# Nanobody variants against an NPCBM/NEW2 domain

The target is an NPCBM/NEW2 domain-containing protein from Streptomyces.

Target sequence: MQYLQDLEPLSSSNGVNTGSAQVNGKNYDRSIFLAIDKSSIPEDDAEYNLGRHWRTMQASIGLRDDSPTGSRASFEVFADGKSINKMTLGLGESKNLSLDITNVLRMKIEVTYSSTTDISSDCYAVWGDARLNA

Starting nanobody, numbered sequentially along the chain: QVQLQESGGGLVQAGGSLRLSCAASGSISSRSNWTWYRQAPGKQREWVATMYSDGSPRYASSVEGRFTLSRDNAKNTVYLQMNSLKPEDTAVYYCNLINRRTEYWGQGTQVTVSS

Co-folded model of the target and the binder:
Amino acid sequence: MQYLQDLEPLSSSNGVNTGSAQVNGKNYDRSIFLAIDKSSIPEDDAEYNLGRHWRTMQASIGLRDDSPTGSRASFEVFADGKSINKMTLGLGESKNLSLDITNVLRMKIEVTYSSTTDISSDCYAVWGDARLNA
Amino acid sequence: QVQLQESGGGLVQAGGSLRLSCAASGSISSRSNWTWYRQAPGKQREWVATMYSDGSPRYASSVEGRFTLSRDNAKNTVYLQMNSLKPEDTAVYYCNLINRRTEYWGQGTQVTVSS
Repeated sequence: MQYLQDLEPLSSSNGVNTGSAQVNGKNYDRSIFLAIDKSSIPEDDAEYNLGRHWRTMQASIGLRDDSPTGSRASFEVFADGKSINKMTLGLGESKNLSLDITNVLRMKIEVTYSSTTDISSDCYAVWGDARLNA
Repeated sequence: QVQLQESGGGLVQAGGSLRLSCAASGSISSRSNWTWYRQAPGKQREWVATMYSDGSPRYASSVEGRFTLSRDNAKNTVYLQMNSLKPEDTAVYYCNLINRRTEYWGQGTQVTVSS
């Protein structure tokens, strides 16, 4: 088992934070999270070399609880360039992912600001305890 | 690059008040959110309140109506006024912000509310 927080991404458009994040009242101590907003940084991503060594990616996704009211973000996963999961979540929502990444060489996660409200503050899209299993 | 310093903690009787300060050194983006968390012994860290970039605050339901955020931009400081304190408010209080995609934490300040 390998946590994403402990991997160096191959690339990231606007950077990746690692560590503990609180989503929907739960702490996820080994997370990655990305800061986005409507105007300055509407998207961010991180790409990881999986080397075809893994079978499952698991995470609890949602917005960090200190994100502004009305924040919404789209969470997307690409396996070797193909979208294998996409969903949009608002503050106070969360989803558990368990994605098949068998034989995947490169995985990209992407977050996109999707609220119509222009809040001048960053919101934080969290991949809670994001991890790879063999 | 950025350092956060909390102050203003201490021992107070139930019903009393304290004002916490979080002062930042370095250049802080105007888009940064300033967040207070707290952690009591044996418990998970709990979100308390956030000051957003437009000056609007948001509070956890457990403290709303009793705690008030304010900001002094000239001093690069956010304050948490804590009124009507309860023994349940006893915790180490931490200041947090993300500046230019990097997360910073203060060292924490102890608040103890005696019954």

All structures and binding outcomes here are computed predictions, and none is measured.

## 1. N33G+R58N

Note: N33G+R58N is expected to weaken the complex greatly, so the starting design remains the parent. In CDR1, N33 hydrogen-bonds to target S121, Y124 and the D122 backbone. In CDR2, R58 bonds to the backbone of target D65 and S67. The variant has no reliable placement on the target. Glycine offers no side chain and asparagine lacks arginine's reach, so either mutation could be responsible.

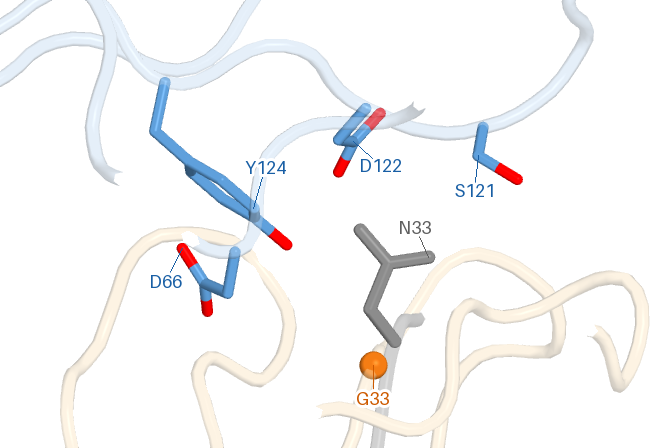
N33G near target D66, S121, D122 and Y124, with the old residue gray, the new one orange and target residues blue. Dashes in these pictures mark polar contacts in a single prediction; the description keeps to bonds found in a majority of the models.

## 2. T35K+I98W

T35K+I98W: a much worse predicted binder than the parent. T35 in CDR1 touches and hydrogen-bonds to target D66, while I98 in CDR3 rests against the aromatic target strand residues F33 and Y124. No dependable complex emerges. Lysine could in principle pair with aspartate, but both replacements are larger and may crowd the interface.

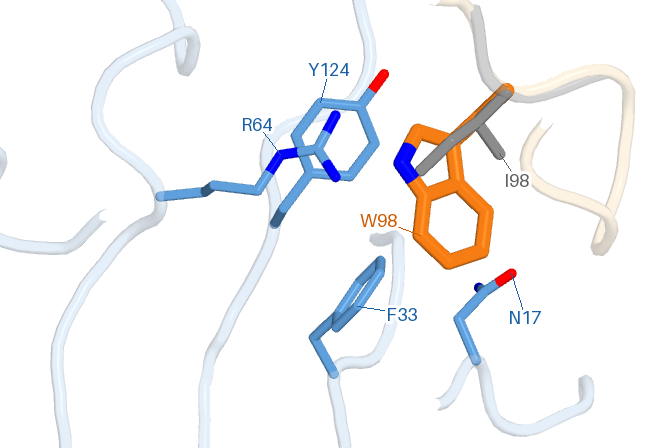
I98W, with the variant overlaid on the parent's pose, near target N17, F33, R64 and Y124.

## 3. I98W

I98W, within the binding region, is predicted to strongly disfavor binding. This mutation alone leaves the nanobody without a clear docking position. Isoleucine gives target F33 and Y124 a compact hydrophobic partner, and the broad indole probably does not fit among this parent's side chains.

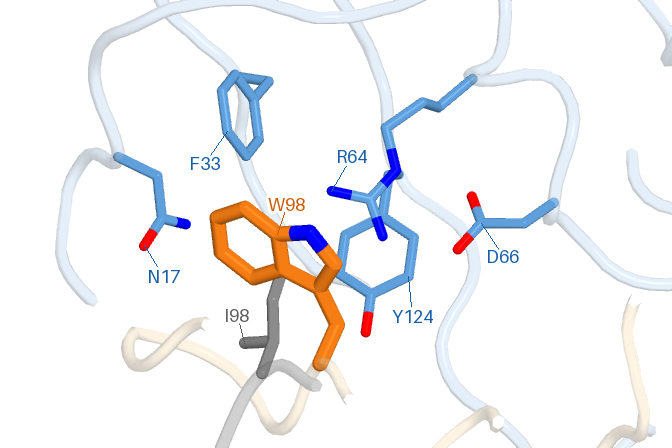
I98W beside target N17, F33, R64, D66 and Y124.

## 4. T102N

For T102N, the direction of predicted binding is upward, and the variant becomes the parent. This CDR3 position only grazes target N17 with either residue, and the changes lie elsewhere. Binder R31 gains a salt bridge with target D122. Binder R100 gains hydrogen bonds from its backbone to target N17, and to the target's A35 backbone. Binder N33 loses its bond to target S121, and binder T35 leaves target D66. The benefit may come indirectly, from CDR3 settling differently.

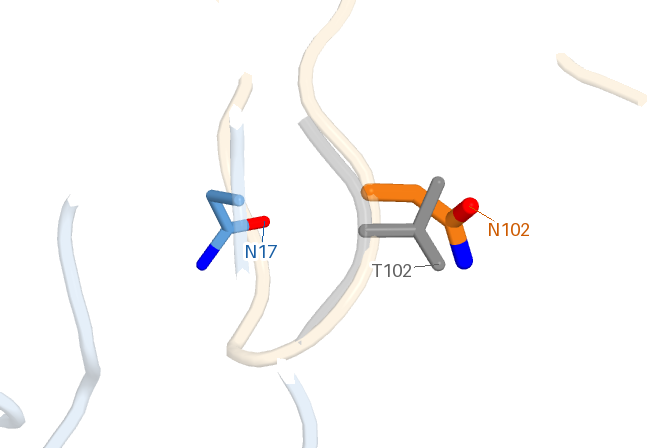
T102N beside target N17.

## 5. Y52F+R58F

For Y52F+R58F, we'd expect binding to be far weaker than the parent's. In CDR2, Y52 hydrogen-bonds to the backbone of target D66 and S67 and lies against those residues, P68 and S121. Binder R58 bonds to the backbone of the same loop. The variant cannot be placed with confidence, plausibly because phenylalanine has neither the hydroxyl nor the guanidinium group to hold that backbone.

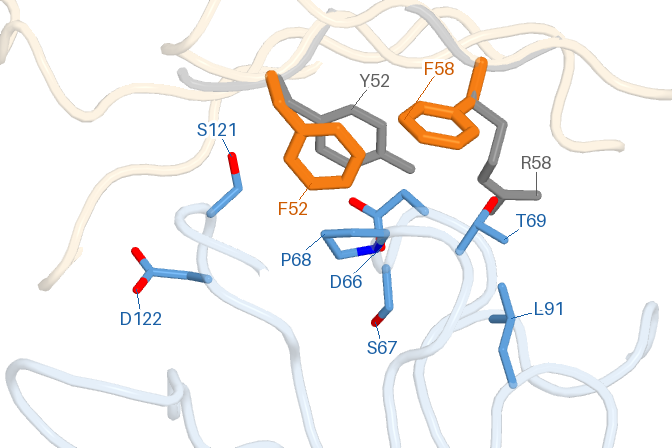
Y52F+R58F overlaid on the parent's pose, near target D66, S67, P68, T69 and S121.

## 6. I98W

The I98W variant, now carrying T102N, probably binds much worse than the parent, going by the prediction. This time a complex is resolved: W98 keeps isoleucine's contacts with target F33 and Y124 and adds target N17 and R64. These contacts do not explain the decline, but they show that touching more of the target need not help.

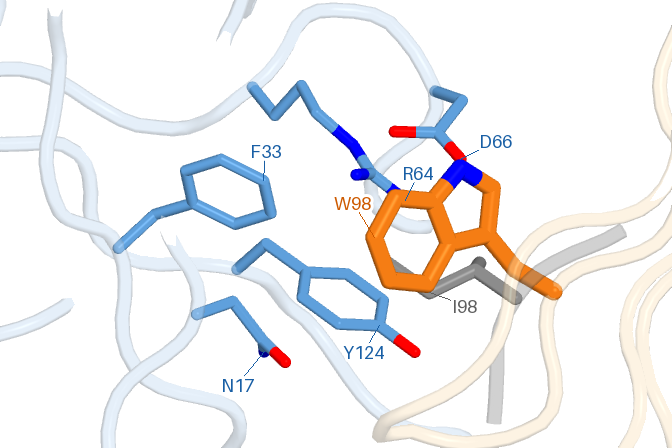
I98W among target N17, F33, R64, D66 and Y124.

## 7. T50I+D54Q

Note: T50I+D54Q is expected to weaken the complex severely. In the parent's CDR2, T50 sits against target D66 and D54 hydrogen-bonds to target S120. The variant has no trustworthy bound arrangement. Isoleucine would put a nonpolar group beside a carboxylate, while glutamine removes a charge and lengthens the side chain. Either could be costly.

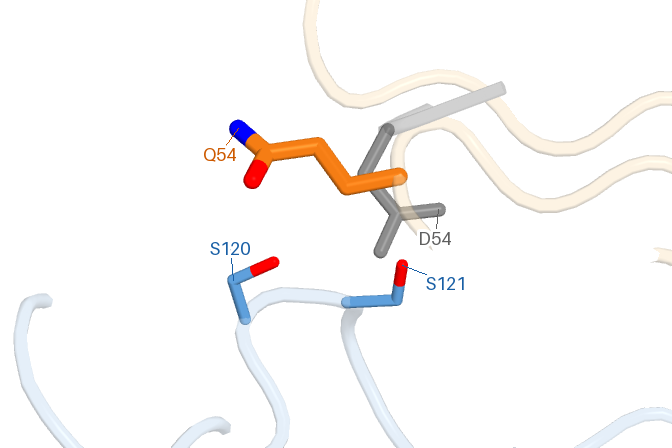
D54Q near target S120 and S121.

## 8. I98W+E103D

I98W+E103D: a better predicted binder, and both mutations join T102N in the parent. W98 gives up isoleucine's contact with target F33, lies against target R64, D66, D122 and Y124, and hydrogen-bonds to that D66. In CDR3, D103 keeps glutamate's salt bridge with target R64 and picks up target F33. Binder T35 regains target D66 and framework Y37 meets target Q22, though binder R31, S53 and R100 lose some hydrogen bonding.

Only E103D separates this from variant 6. The shorter acid plausibly lets the indole settle where its NH finds a partner. E103D without tryptophan is untested.

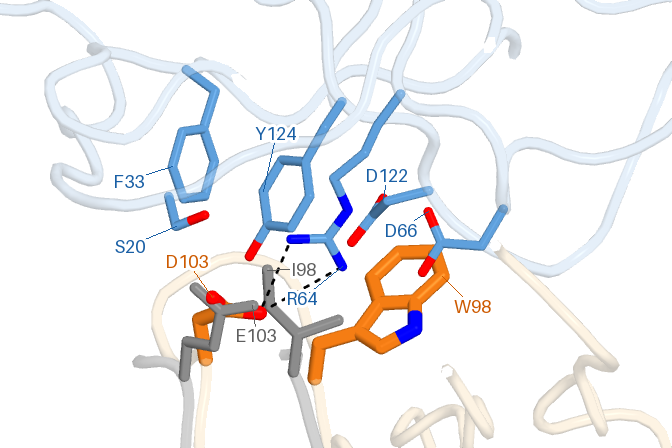
I98W+E103D with target S20, F33, R64, D66, D122 and Y124.

## 9. S29D+N99W

S29D+N99W, within CDR1 and CDR3, strongly disfavors binding in the prediction. Binder S29 has no lasting target contact, and N99 bonds through its backbone to target Y124. No convincing complex forms. Added bulk could distort CDR3, or the new charge could be unwelcome near an acidic surface, but the contacts do not settle the cause.

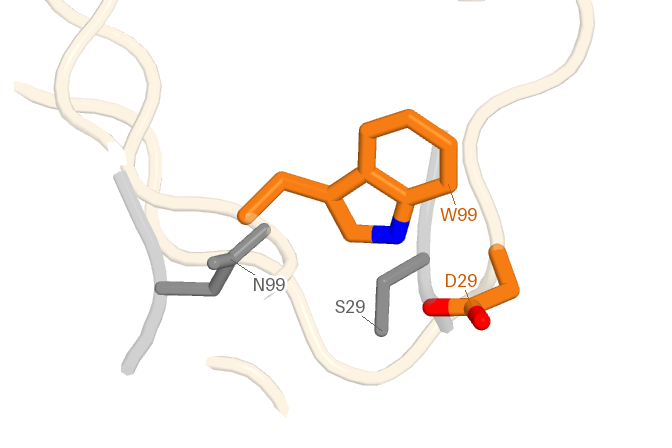
S29D+N99W overlaid on the parent's pose, with no target residue close enough to draw.

## 10. N33T+N99G

For N33T+N99G, predicted binding moves sharply downward. Binder N33 only brushes target S121 in this parent, and the variant's position on the target is uncertain. Glycine could still make N99's backbone bond to target Y124, but may leave CDR3 too flexible. Branched threonine might equally disturb CDR1.

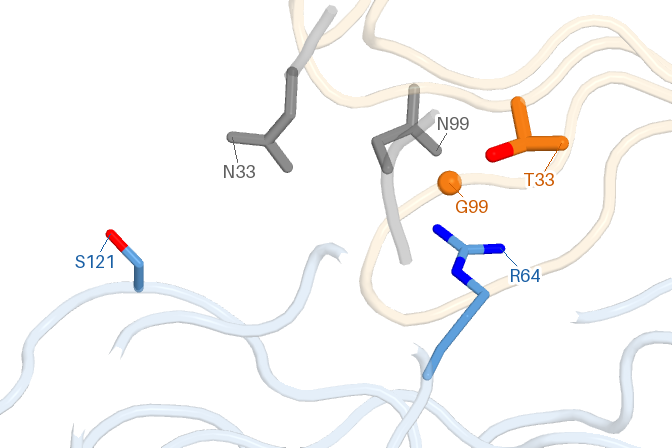
N33T+N99G near target R64 and S121.

## 11. D54F

For D54F, we'd expect much weaker binding than the parent's. Aspartate touches and hydrogen-bonds to target S120, whereas phenylalanine offers only a bond from its backbone to target S121. New contacts from binder T50 to target D66 and binder R58 to target T69 do not compensate. This serine-bearing loop seems to suit a small polar partner better than a hydrophobic ring.

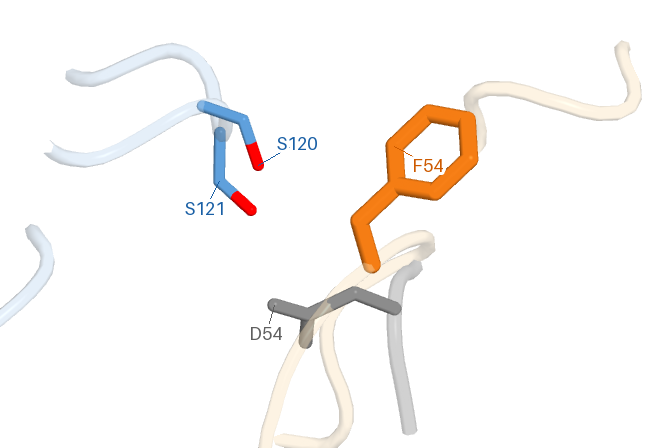
D54F beside target S120 and S121.

## 12. R58S+W98R

The R58S+W98R variant is predicted to bind far worse than the parent, with no reliable docking. Serine is probably too short for R58's bonds to the target's D65 and S67 backbone. Arginine at 98 replaces the indole lying against target D66, D122 and Y124, and brings positive charge near target R64. The two effects cannot be separated.

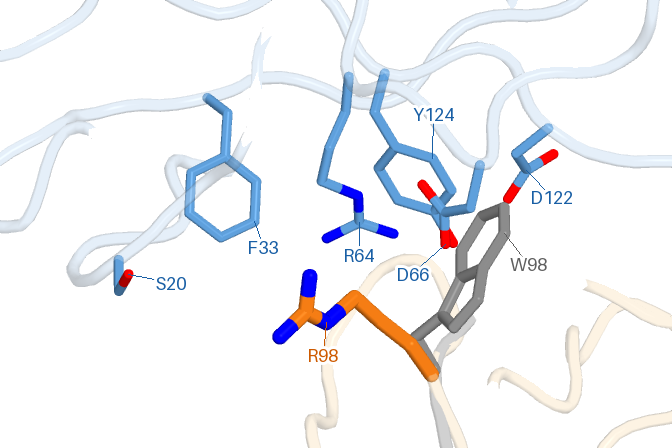
W98R among target F33, R64, D66, D122 and Y124.

## 13. Y52S+R100N

Note: Y52S+R100N is expected to weaken the complex greatly. Serine loses tyrosine's hold on the target's D66–P68 stretch and just skims target S121. In CDR3, R100 forms salt bridges with target D37 and D122, bonds through its backbone to target N17 and D122, and contacts target A35 and I41. Neutral asparagine keeps only the I41 contact. Binder W98 gains target C123, while binder Y37 loses target Q22. Both shortened side chains may contribute.

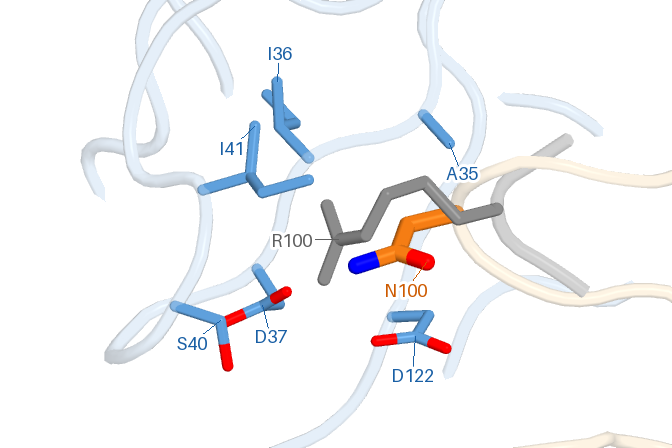
R100N near target A35, D37, S40, I41 and D122.

## 14. Y52I

Y52I: a far worse binder by prediction, with no well-defined complex. This isolates position 52. Isoleucine has neither a flat ring to lay against target P68 nor a hydroxyl for the target's D66 and S67 backbone, suggesting that hydrophobicity alone is insufficient here.

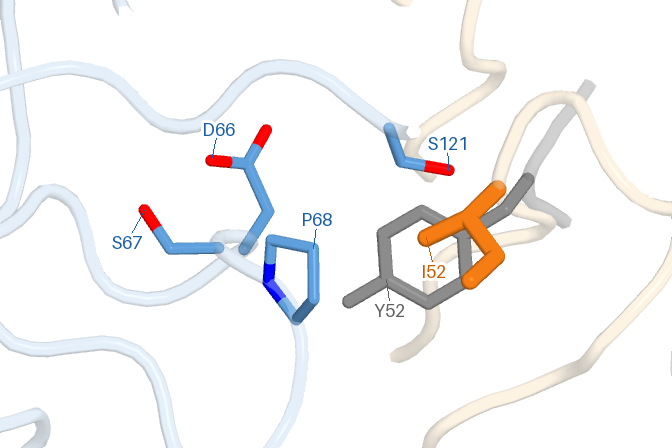
Y52I beside target D66, S67, P68 and S121.

## 15. R31K+N99Y

R31K+N99Y, within the binding loops, is predicted to favor binding, and both mutations are carried forward. In CDR1, R31's salt bridges with target D37 and D122 disappear, and lysine makes no persistent contact. Y99 rests against target D122, while the backbone bond to target Y124 passes from binder position 99 to R100. A better-seated CDR3 may outweigh the lost salt bridges, though neither mutation is tested alone. An aromatic residue is evidently tolerated at 99, so bulk alone is a doubtful explanation for variant 9.

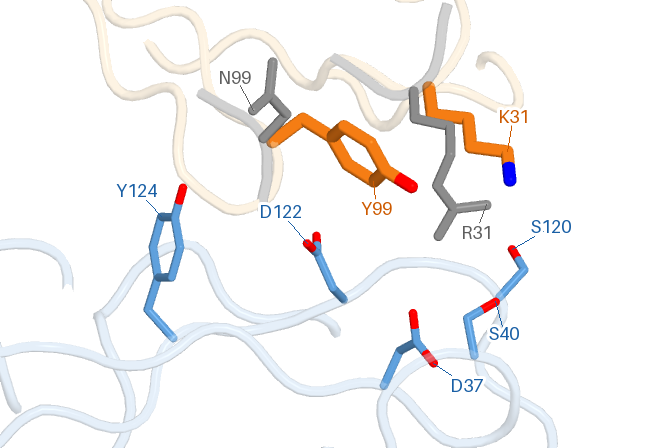
R31K+N99Y with target D37, S40, S120, D122 and Y124.

## 16. T35I+R58G

For T35I+R58G, we'd expect binding far weaker than the parent's, and the parent stands. No credible placement emerges. Isoleucine lacks the hydroxyl that T35 offers target D66, and glycine removes the side chain reaching the target's D65 and S67 backbone. Both mutations take polar partners from the same target loop, and either may account for the result.

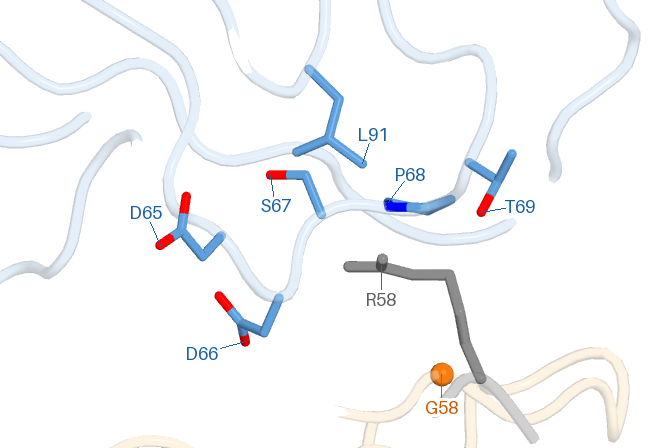
R58G near target D65, D66, S67, P68 and T69.

## The resulting design

The best design is variant 15, R31K+I98W+N99Y+T102N+E103D relative to the start. It is predicted to bind far better than the starting nanobody, and its interface is modelled with confidence.

Final sequence: QVQLQESGGGLVQAGGSLRLSCAASGSISSKSNWTWYRQAPGKQREWVATMYSDGSPRYASSVEGRFTLSRDNAKNTVYLQMNSLKPEDTAVYYCNLWYRRNDYWGQGTQVTVSS

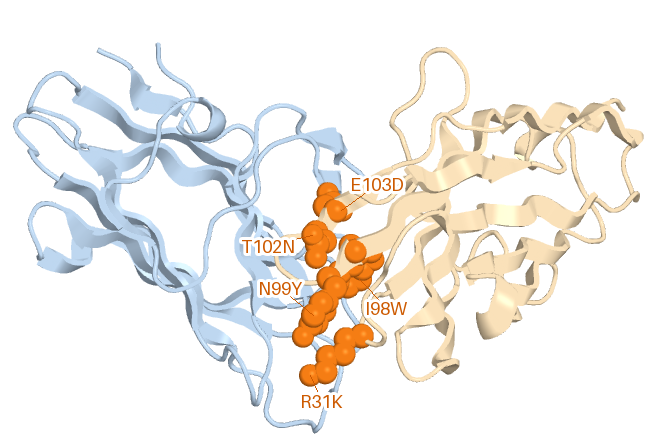
The whole final complex, with the target pale blue, the binder pale orange and side chains that differ from the start as orange spheres.

## What this target wants from a binder

The predictions favor polar partners along the target's R64–P68 loop. Binder T35, Y37 and W98 hydrogen-bond to target D66, while binder N96 and acidic D103 engage target R64. Binder Y52 and R58 hold the loop's backbone with a hydroxyl-bearing ring and a long hydrogen-bond donor. Framework Q44, R45 and W47 extend the interface across target N27, Q22, D65 and D66.

In CDR3, the predictions favor tryptophan at 98 only alongside the shorter aspartate at 103. They also favor asparagine at 102, whose backbone bonds to target Y124 in the final design, and tyrosine at 99 together with K31 in CDR1. Binder R100 supplies a positive charge for target D37 and backbone bonds to target N17, D122 and Y124.

The clearest binder changes to avoid are Y52I, D54F and I98W with E103 retained. Every replacement of binder N33, T35, T50, R58 or R100 is also predicted to bind much worse, but each comes with a second mutation, so the case for keeping those residues is less direct.